Client: What surface does the binder cover on this target, the lipocalin-like domain-containing protein from Hoylesella marshii? The binder is a nanobody, and both chains are numbered sequentially as shown.

Target: MWHLEHIDTLATGGTCSLAKQRLFWSFQGRLLDLSDKDNNHRHCLARFLHQEDSLKLHSPYEYDREHGDKPLTAPTLLIPYGIGSLQEGFRVESLSSSKLILRSKHLQLRLRKF

Starting binder: QVQLVESGGRLVQTGGSLRLSCAASGDISRIYIMGWFRQAPGKEREFVAAIQVKPDIQYYADSVAGRFTISRDNAKNTVALQMNSLKPEDTAIYYCAAYALRGRGRYEEYWGQGTQVTVSS

Modelled complex:
């Protein structure tokens, strides 16, 4: 389980700390679980493919126990987790036992092993 | 409650530019994303662009990336969509949207009434 701690905006060089939020990325089989332990943001799932320094996400769903899972048609529920597209690509800039750094077209995400 | 009012839609020629504006009022402190969607006649509403309030990050659909720019003016509680290099396929009603947090995994969606953009050949 990876804590999303920072989002860096590549075009401006700006950074935002998410350390006070409890947003997590968890890789389980072929699914990425996106969860908020404070239940502020929606629980989402996506399929992922990790090959060398590439991480691709696709087929995202909103988890909804009451009404069943709903495929997402816009990235708006994913944005709080640092994901801006329904088919999103990241370069894995760093992966260690404690840190994960991902770079998309516009953002750098810094995650820490929880 | 949040109220959204769009403006700026009109007829323009292919290759032209247009700026849409959306003013938000009411209980705006809970808004964390504002954005634009569009709907052409007989088609489903589709995502165009969004701006996250904090951090201030912009997101675009692939079909408009590089041509459209979303921006936000916190002092005026407005969001704008600058639309350049317009094509006939950009013809649609453009809707402003806002997303507010309610906690417990719930959110509220607010929508304006829309503004018509028509791009002629």
């Amino acid at each position: 389980m990876w804590h999303l701690e920072h989002i860096d905006t590549l075009a401006t060089g700006g950074t935002c700390s998410l350390a006070k939020q409890r947003l997590f990325w968890s890789f389980q089989g072929r699914l990425l679980d996106l969860s908020d332990k404070d239940n502020n943001h929606r629980h989402c799932l996506a399929r992922f493919l990790h090959q060398e320094d590439s991480l691709k996400l696709h087929s995202p769903y909103e988890y909804d126990r009451e009404h069943g899972d709903k495929p997402l048609t816009a990235p708006t529920l994913l944005i709080p987790y640092g994901i801006g597209s329904l088919q999103e690509g990241f370069r894995v800039e760093s992966l260690s036992s404690s840190k994960l750094i991902l770079r998309s077209k516009h953002l750098q995400l810094r995650l820490r092993k929880f | 409650q949040v109220q959204l009012v769009e403006s700026g839609g009109r007829l323009v020629q292919t290759g032209g530019s247009l700026r849409l504006s959306c003013a938000a009022s009411g209980d705006i402190s809970r808004i964390y994303i504002m954005g634009w969607f569009r709907q052409a006649p007989g088609k489903e509403r589709e995502f165009v662009a969004a701006i996250q309030v904090k951090p201030d990050i912009q997101y675009y659909a692939d079909s408009v990336a590089g041509r459209f720019t979303i921006s936000r003016d916190n002092a005026k509680n407005t969001v704008a969509l600058q639309m350049n290099s317009l094509k006939p396929e950009d013809t649609a009603i453009y809707y402003c949207a806002a997303y507010a947090l309610r906690g417990r995994g719930r959110y509220e969606e607010y929508w304006g009434q829309g503004t018509q953009v028509t791009v002629s050949s």

Consultant: Mostly a nonpolar patch with a polar edge. In the starting model, CDR1 and CDR2 cover the target's I79 and P80, along with I7, C16, G84 and L107. Two framework residues, F37 and F47, rest on A74 and P75. CDR3 reaches T76 and L77, then runs along a polar loop containing N39, H41 and R42. The structures and the effects on binding are all presumably reasonable guesses from a structure prediction model, and none is a measurement. Each variant is compared with the running best, which is the starting design until a better predicted binder replaces it.

Client: Begin in CDR1. What does I33M do?

Consultant: I33M is about as good a predicted binder as the running best, so the starting design stays. I33 lies against the target's T76 and I79, and M33 keeps both contacts. F37 and F47 now reach T76 as well, without a visible benefit. The likely reason for the tie is that one nonpolar side chain replaces another of similar size.

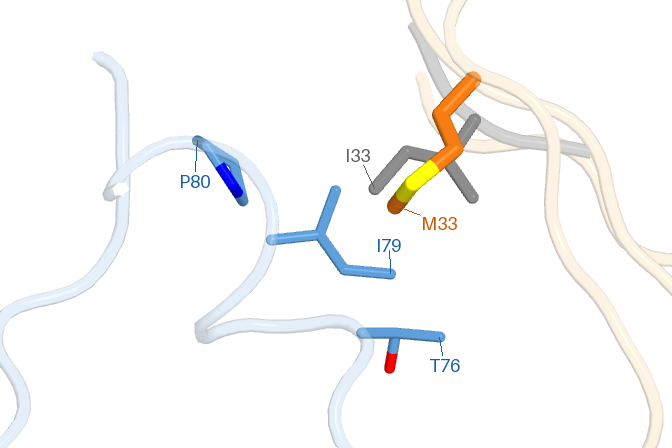
I33M in close-up, with the old side chain in gray, the new one in orange and the target's T76, I79 and P80 in blue. These views use one predicted model apiece and draw its polar contacts as dashes; the text goes by what most predictions agree on, which may be fewer bonds.

Client: In CDR3, what about L101P?

Consultant: This variant is a poorer predicted binder, and the starting design remains the running best. L101 rests on the target's H41, whereas P101 touches N40 instead. I33 also gains contact with P80, but that doesn't make up the difference. Proline is smaller and stiffer than leucine, which may leave H41 less well covered.

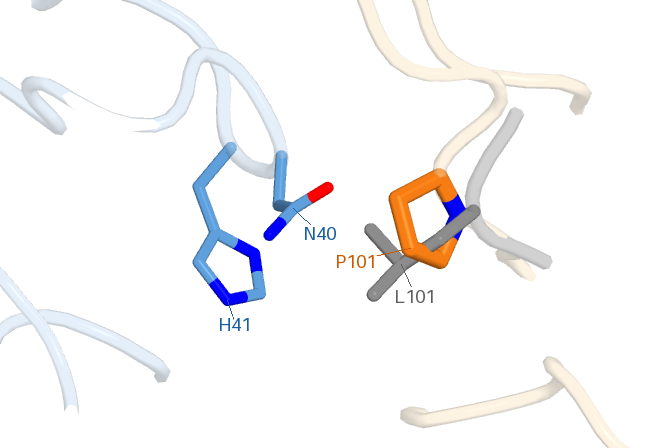
L101P beside the target's N40 and H41.

Client: Two CDR2 swaps together: I57L/Y59K?

Consultant: A poorer predicted binder, so nothing carries forward. I57 touches the target's I7 and L107, and Y59 touches I79, G84 and L107. Both new side chains lose L107. Elsewhere, I33 exchanges I79 for P80, Q52 reaches P80, and Y107 gains a hydrogen bond to E62. Lysine's charge probably suits this nonpolar area badly, but the pair doesn't show which swap costs more.

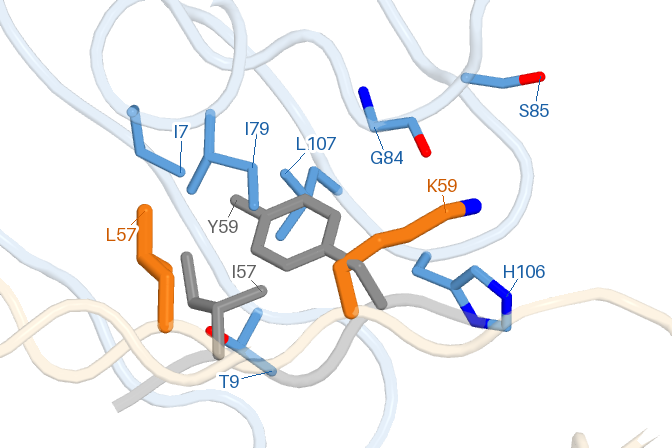
I57L/Y59K near the target's I7, T9, I79, G84, S85, H106 and L107.

Client: Further along CDR3, how does R102L/G103P compare?

Consultant: R102L/G103P is a poorer predicted binder than the running best, which is still the starting design. Neither R102 nor L102 has a lasting contact with the target. G103 brushes N39 and N40, and P103 loses even that. So slight a change in contacts hardly explains the result. Proline may stiffen a loop that needs glycine's freedom, though the two swaps can't be separated.

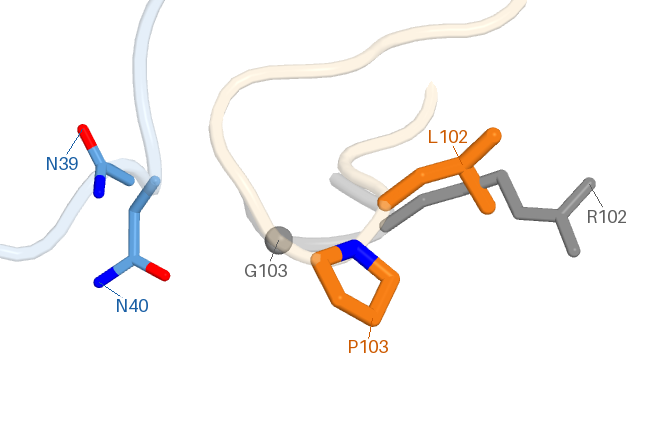
R102L/G103P near the target's N39 and N40.

Client: And I33Y/L101Q, which pairs a CDR1 swap with one in CDR3?

Consultant: It is a far poorer predicted binder, and the starting design is kept. I33 normally covers the target's T76 and I79, while L101 covers H41. The model can't place either Y33 or Q101 with any confidence, so there are no new contacts to interpret. Tyrosine's bulk or glutamine's polarity could be at fault, and this variant can't say which.

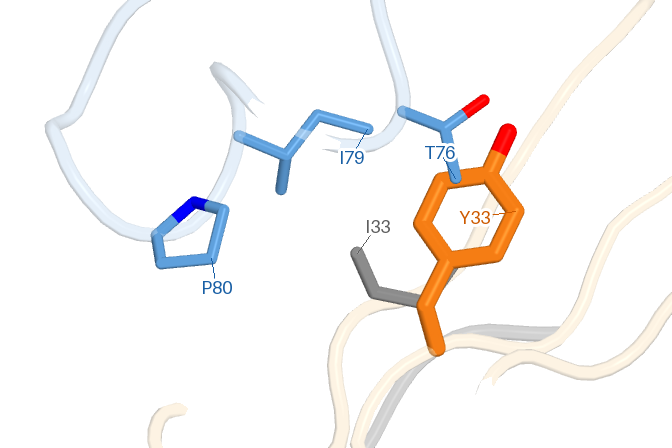
I33Y, from the I33Y/L101Q variant, near the target's T76, I79 and P80.

Client: Another pair across the same two loops: I33V/Y107F?

Consultant: The pair is a poorer predicted binder, and the running best is unchanged. V33 only grazes the target's T76 and I79, which I33 covers properly. F107 keeps both of Y107's contacts, R42 and L77. The backbone hydrogen bond between R104 and N39 disappears. Valine's smaller size may leave the patch underfilled, but the loss belongs to the pair until one swap is seen alone.

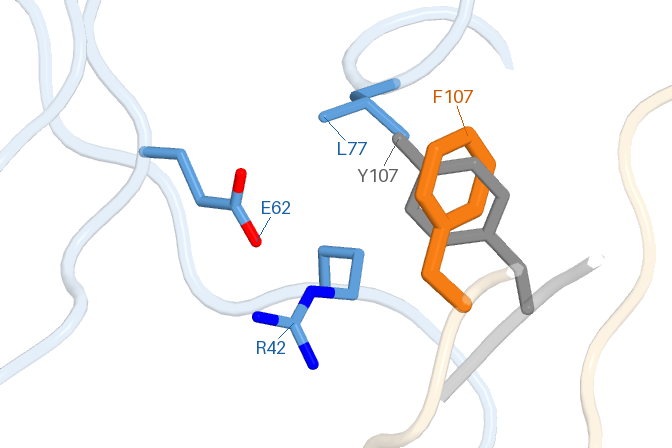
Y107F, from the I33V/Y107F variant, near the target's R42, E62 and L77.

Client: At the start of CDR3, what about Y99P?

Consultant: Y99P is a poorer predicted binder than the starting design, which stays in place. Y99 rests on the target's T76, and P99 has no lasting contact there. The whole pose shifts, and the backbone hydrogen bond between R104 and N39 is lost. Proline probably fails because it has no aromatic ring to cover T76.

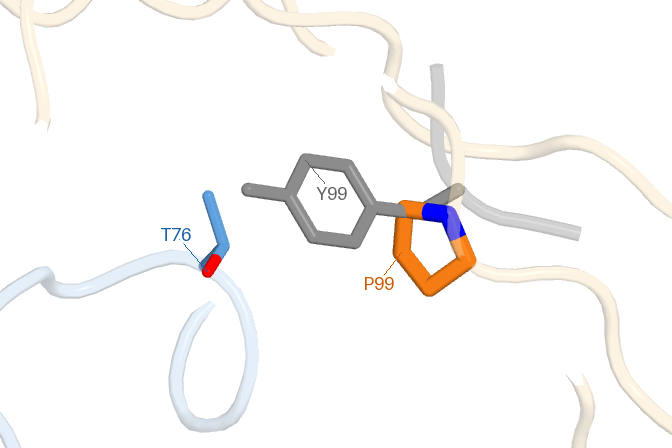
Y99P beside the target's T76.

Client: Same position, a polar side chain: Y99N?

Consultant: Again a poorer predicted binder, so the starting design still leads. Asparagine keeps only a slight touch on the target's T76, where tyrosine has a firm contact. No other contact changes. The small, polar side chain likely covers too little of the surface that the ring covers.

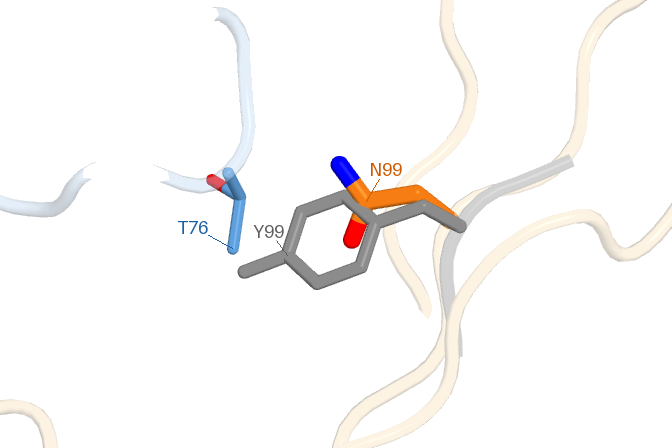
Y99N beside the target's T76.

Client: Now Y59R/G105Q, one swap in CDR2 and one in CDR3?

Consultant: This is a poorer predicted binder, and it isn't carried forward. R59 keeps all of Y59's contacts, namely the target's I79, G84 and L107. Q105 keeps the backbone hydrogen bonds to N39 and R42 and adds a side-chain contact and hydrogen bond to N39. I33 gains P80, while I57 loses L107. More contacts don't mean a better prediction here. Arginine's charge beside nonpolar residues is one possible cost, but the swaps remain tangled.

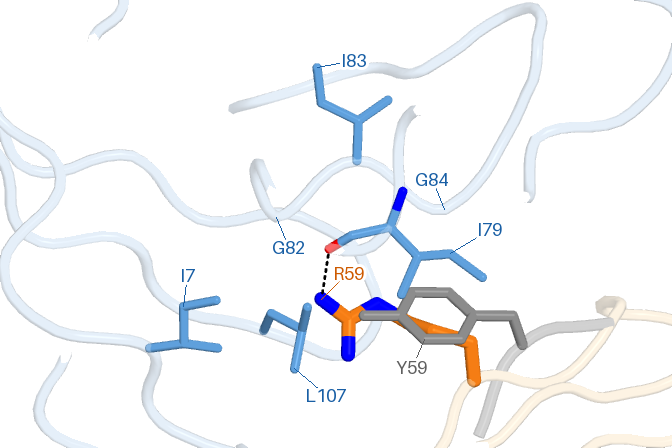
Y59R, from the Y59R/G105Q variant, near the target's I7, I79, G82, I83, G84 and L107.

Client: Near the end of CDR3, how does Y107L do?

Consultant: Y107L is a poorer predicted binder, leaving the starting design as the running best. Y107 spans the target's R42 and L77. L107 holds on to L77 but loses R42. Leucine is smaller and has no aromatic ring, which probably explains why it can't cover both.

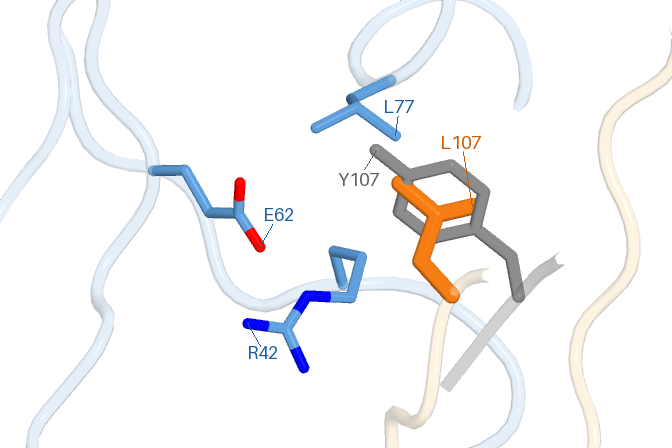
Y107L near the target's R42, E62 and L77.

Client: Back in CDR1, M34F?

Consultant: M34F is a better predicted binder and becomes the running best. The contacts don't explain it, because neither M34 nor F34 has a lasting contact with the target. Any benefit is probably indirect. The larger aromatic side chain may help steady the binder's own loops.

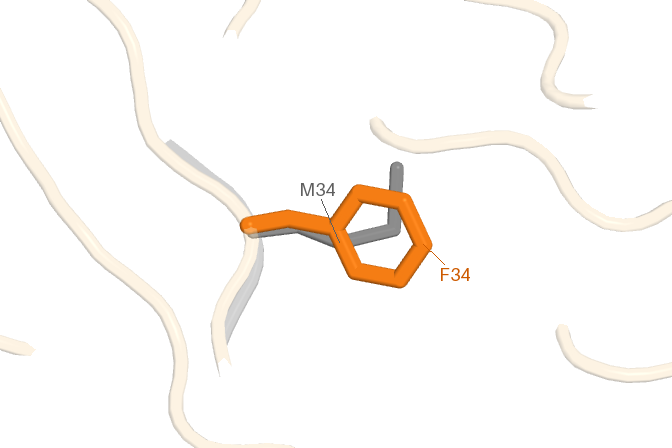
M34F, with no target residue close enough to be drawn.

Client: With F34 now in place, what does L101P do?

Consultant: It is a far poorer predicted binder, so the M34F design stays. In this background L101 touches both the target's N40 and H41, and P101 keeps only N40. I57 also loses its contact with I7. As before, proline seems too small and rigid to replace leucine over H41.

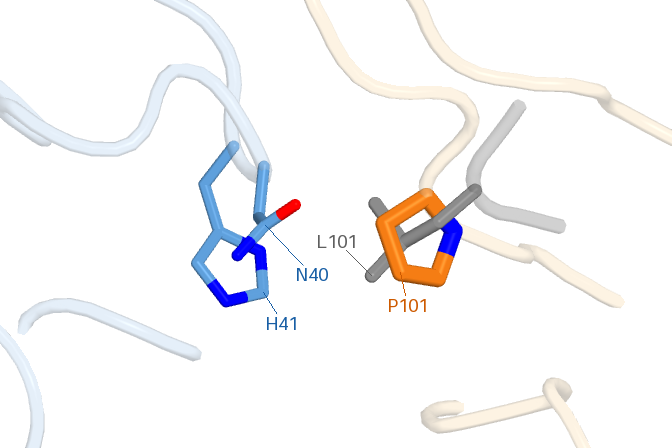
L101P, now in the M34F background, near the target's N40 and H41.

Client: And Y107F by itself, on this running best?

Consultant: Y107F is about level with the running best as a predicted binder, so M34F alone is kept. F107 holds the same target residues as Y107, R42 and L77. Y99 gains a hydrogen bond to T76, while I57 loses I7 and Y59 loses L107. The ring seems to matter more here than the hydroxyl. That also hints that valine caused much of the loss in I33V/Y107F, although that pair was tried without F34.

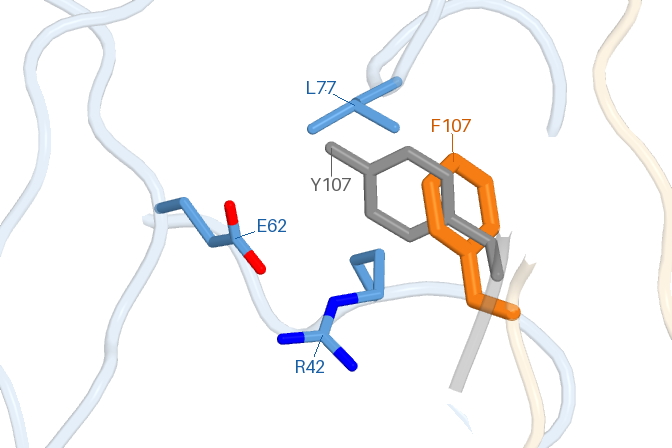
Y107F near the target's R42, E62 and L77.

Client: Two more CDR3 swaps together: Y99L/R104T?

Consultant: The result is a far poorer predicted binder, and the M34F design remains. Y99 sits firmly on the target's T76, while L99 only grazes T76 and L77. R104 and T104 both have just a slight contact with N39. Losing the aromatic ring at 99 is a likely cause, in line with Y99P and Y99N, but R104T could contribute.

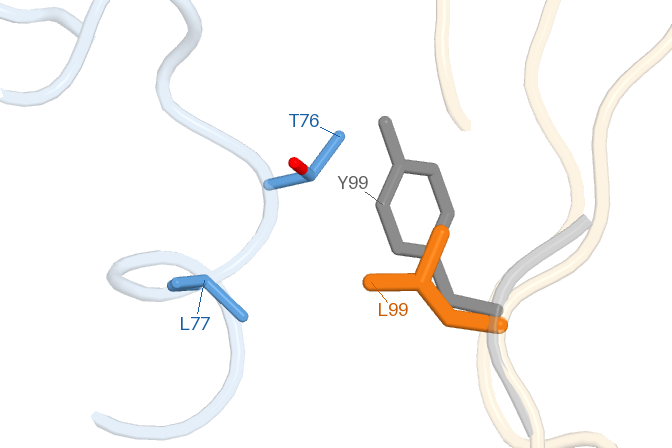
Y99L, from the Y99L/R104T variant, near the target's T76 and L77.

Client: In CDR2, what about Y59L?

Consultant: Y59L is a better predicted binder, and the running best now carries M34F/Y59L. L59 keeps the target's I79, G84 and L107 and adds H106. I33 and Q52 both reach P80, and Y107 gains a hydrogen bond to E62. A fully nonpolar side chain probably suits I79 and L107 better than tyrosine, with its polar hydroxyl.

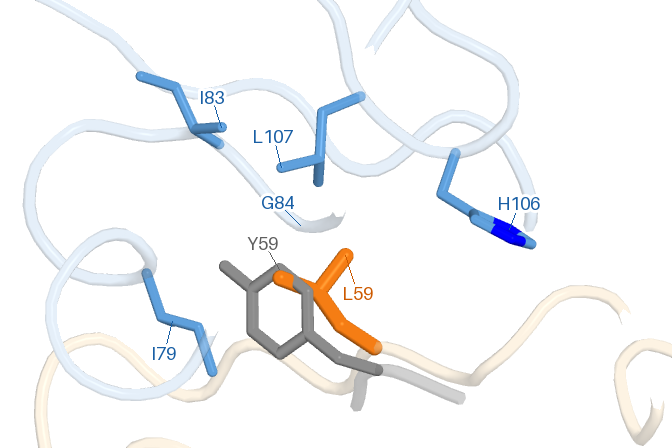
Y59L near the target's I79, I83, G84, H106 and L107.

Client: Also in CDR2, Q52D?

Consultant: Q52D is a far poorer predicted binder, so M34F/Y59L stays as it is. Q52 rests on the target's I79 and P80, but the model can't settle on a position for D52. Aspartate is shorter and negatively charged, and such a charge is likely costly beside two nonpolar residues.

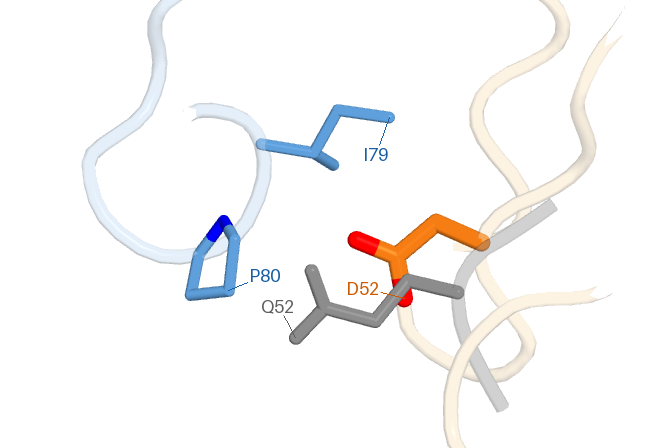
Q52D near the target's I79 and P80.

Client: A CDR1 swap with one in CDR3: Y32F/E108D?

Consultant: Together they make a better predicted binder, and both join the running best. F32 keeps Y32's contacts with the target's H41 and P80. Neither E108 nor D108 has a lasting contact with the target. The contacts don't show where the gain comes from. Phenylalanine may suit P80 slightly better without the hydroxyl, but neither swap can be credited alone.

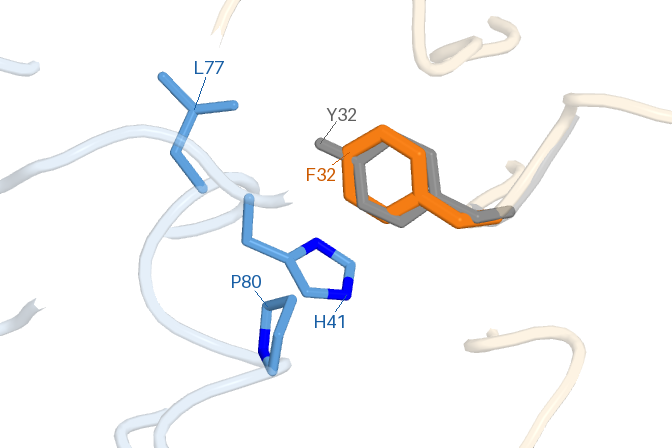
Y32F, from the Y32F/E108D variant, near the target's H41, L77 and P80.

Client: On that design, G105S?

Consultant: G105S is a poorer predicted binder and isn't kept. S105 retains G105's backbone hydrogen bonds to the target's N39 and R42, and its side chain adds one to the backbone of H41. The extra bond evidently doesn't pay for itself in the prediction. Even a small side chain may crowd a spot that suits glycine.

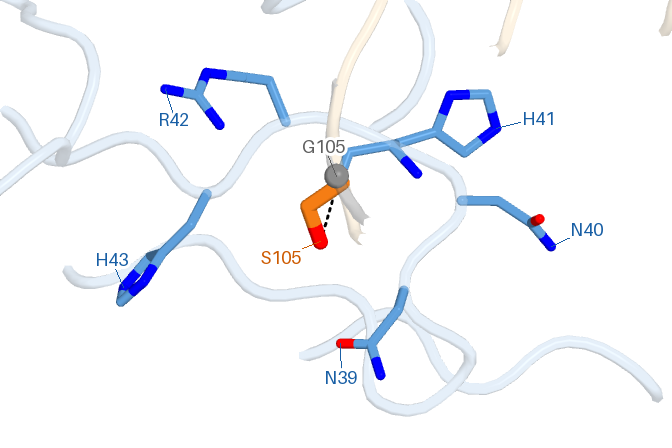
G105S near the target's N39, N40, H41, R42 and H43.

Client: Which design stands as the overall best?

Consultant: The one carrying Y32F/M34F/Y59L/E108D. It is a far better predicted binder than the starting design, and its interface is modelled with confidence. Besides the contacts already described, D62 forms a salt bridge with the target's K105, and P55 touches L18 as well as C16.

Final binder: QVQLVESGGRLVQTGGSLRLSCAASGDISRIFIFGWFRQAPGKEREFVAAIQVKPDIQLYADSVAGRFTISRDNAKNTVALQMNSLKPEDTAIYYCAAYALRGRGRYDEYWGQGTQVTVSS

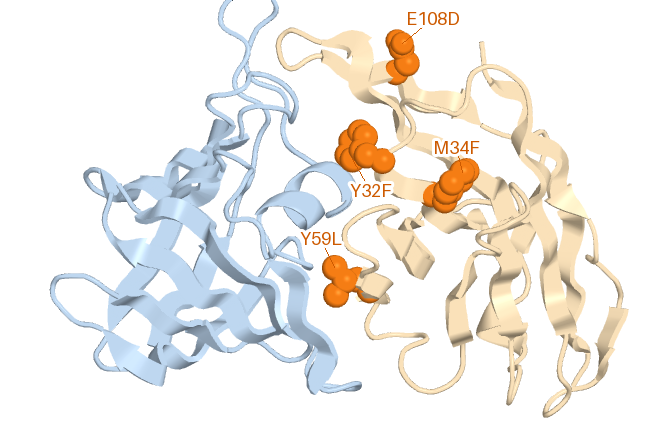
The whole final complex, with the target in pale blue, the binder in pale orange and the side chains that differ from the start as orange spheres.

Client: So what does this target want from a binder?

Consultant: The predictions favor a nonpolar center. Over the target's I79 and P80, position 33 does well with isoleucine or methionine, while valine and tyrosine appear only in poorer pairs. Leucine is the best choice seen at 59. Lysine and arginine there also come only in poorer pairs, so the case against charge is suggestive. At 52, glutamine is favored and aspartate is strongly disfavored.

CDR3 needs particular shapes. Position 99 wants tyrosine over T76, since proline and asparagine each do worse alone, and leucine does far worse alongside R104T. Position 101 wants leucine over N40 and H41, and proline fails there in two backgrounds. Position 107 wants an aromatic ring over R42 and L77. Phenylalanine matches tyrosine in the M34F background, but it is untested in the final design, where Y107 also has a hydrogen bond to E62. Glycine is the safest choice at 105, where the backbone bonds to N39 and R42 and an added side chain brings no predicted gain.

Phenylalanine at 34 helps without touching the target, so residues behind the interface deserve attention too. Phenylalanine at 32 and aspartate at 108 are favored only as a pair. F37, F47, P55 and D62 also touch the target but are never varied, so keeping them is caution rather than a tested lesson. Above all, the predictions favor a good fit over a longer list of contacts: Y59R/G105Q and G105S both add hydrogen bonds and still come out as poorer predicted binders.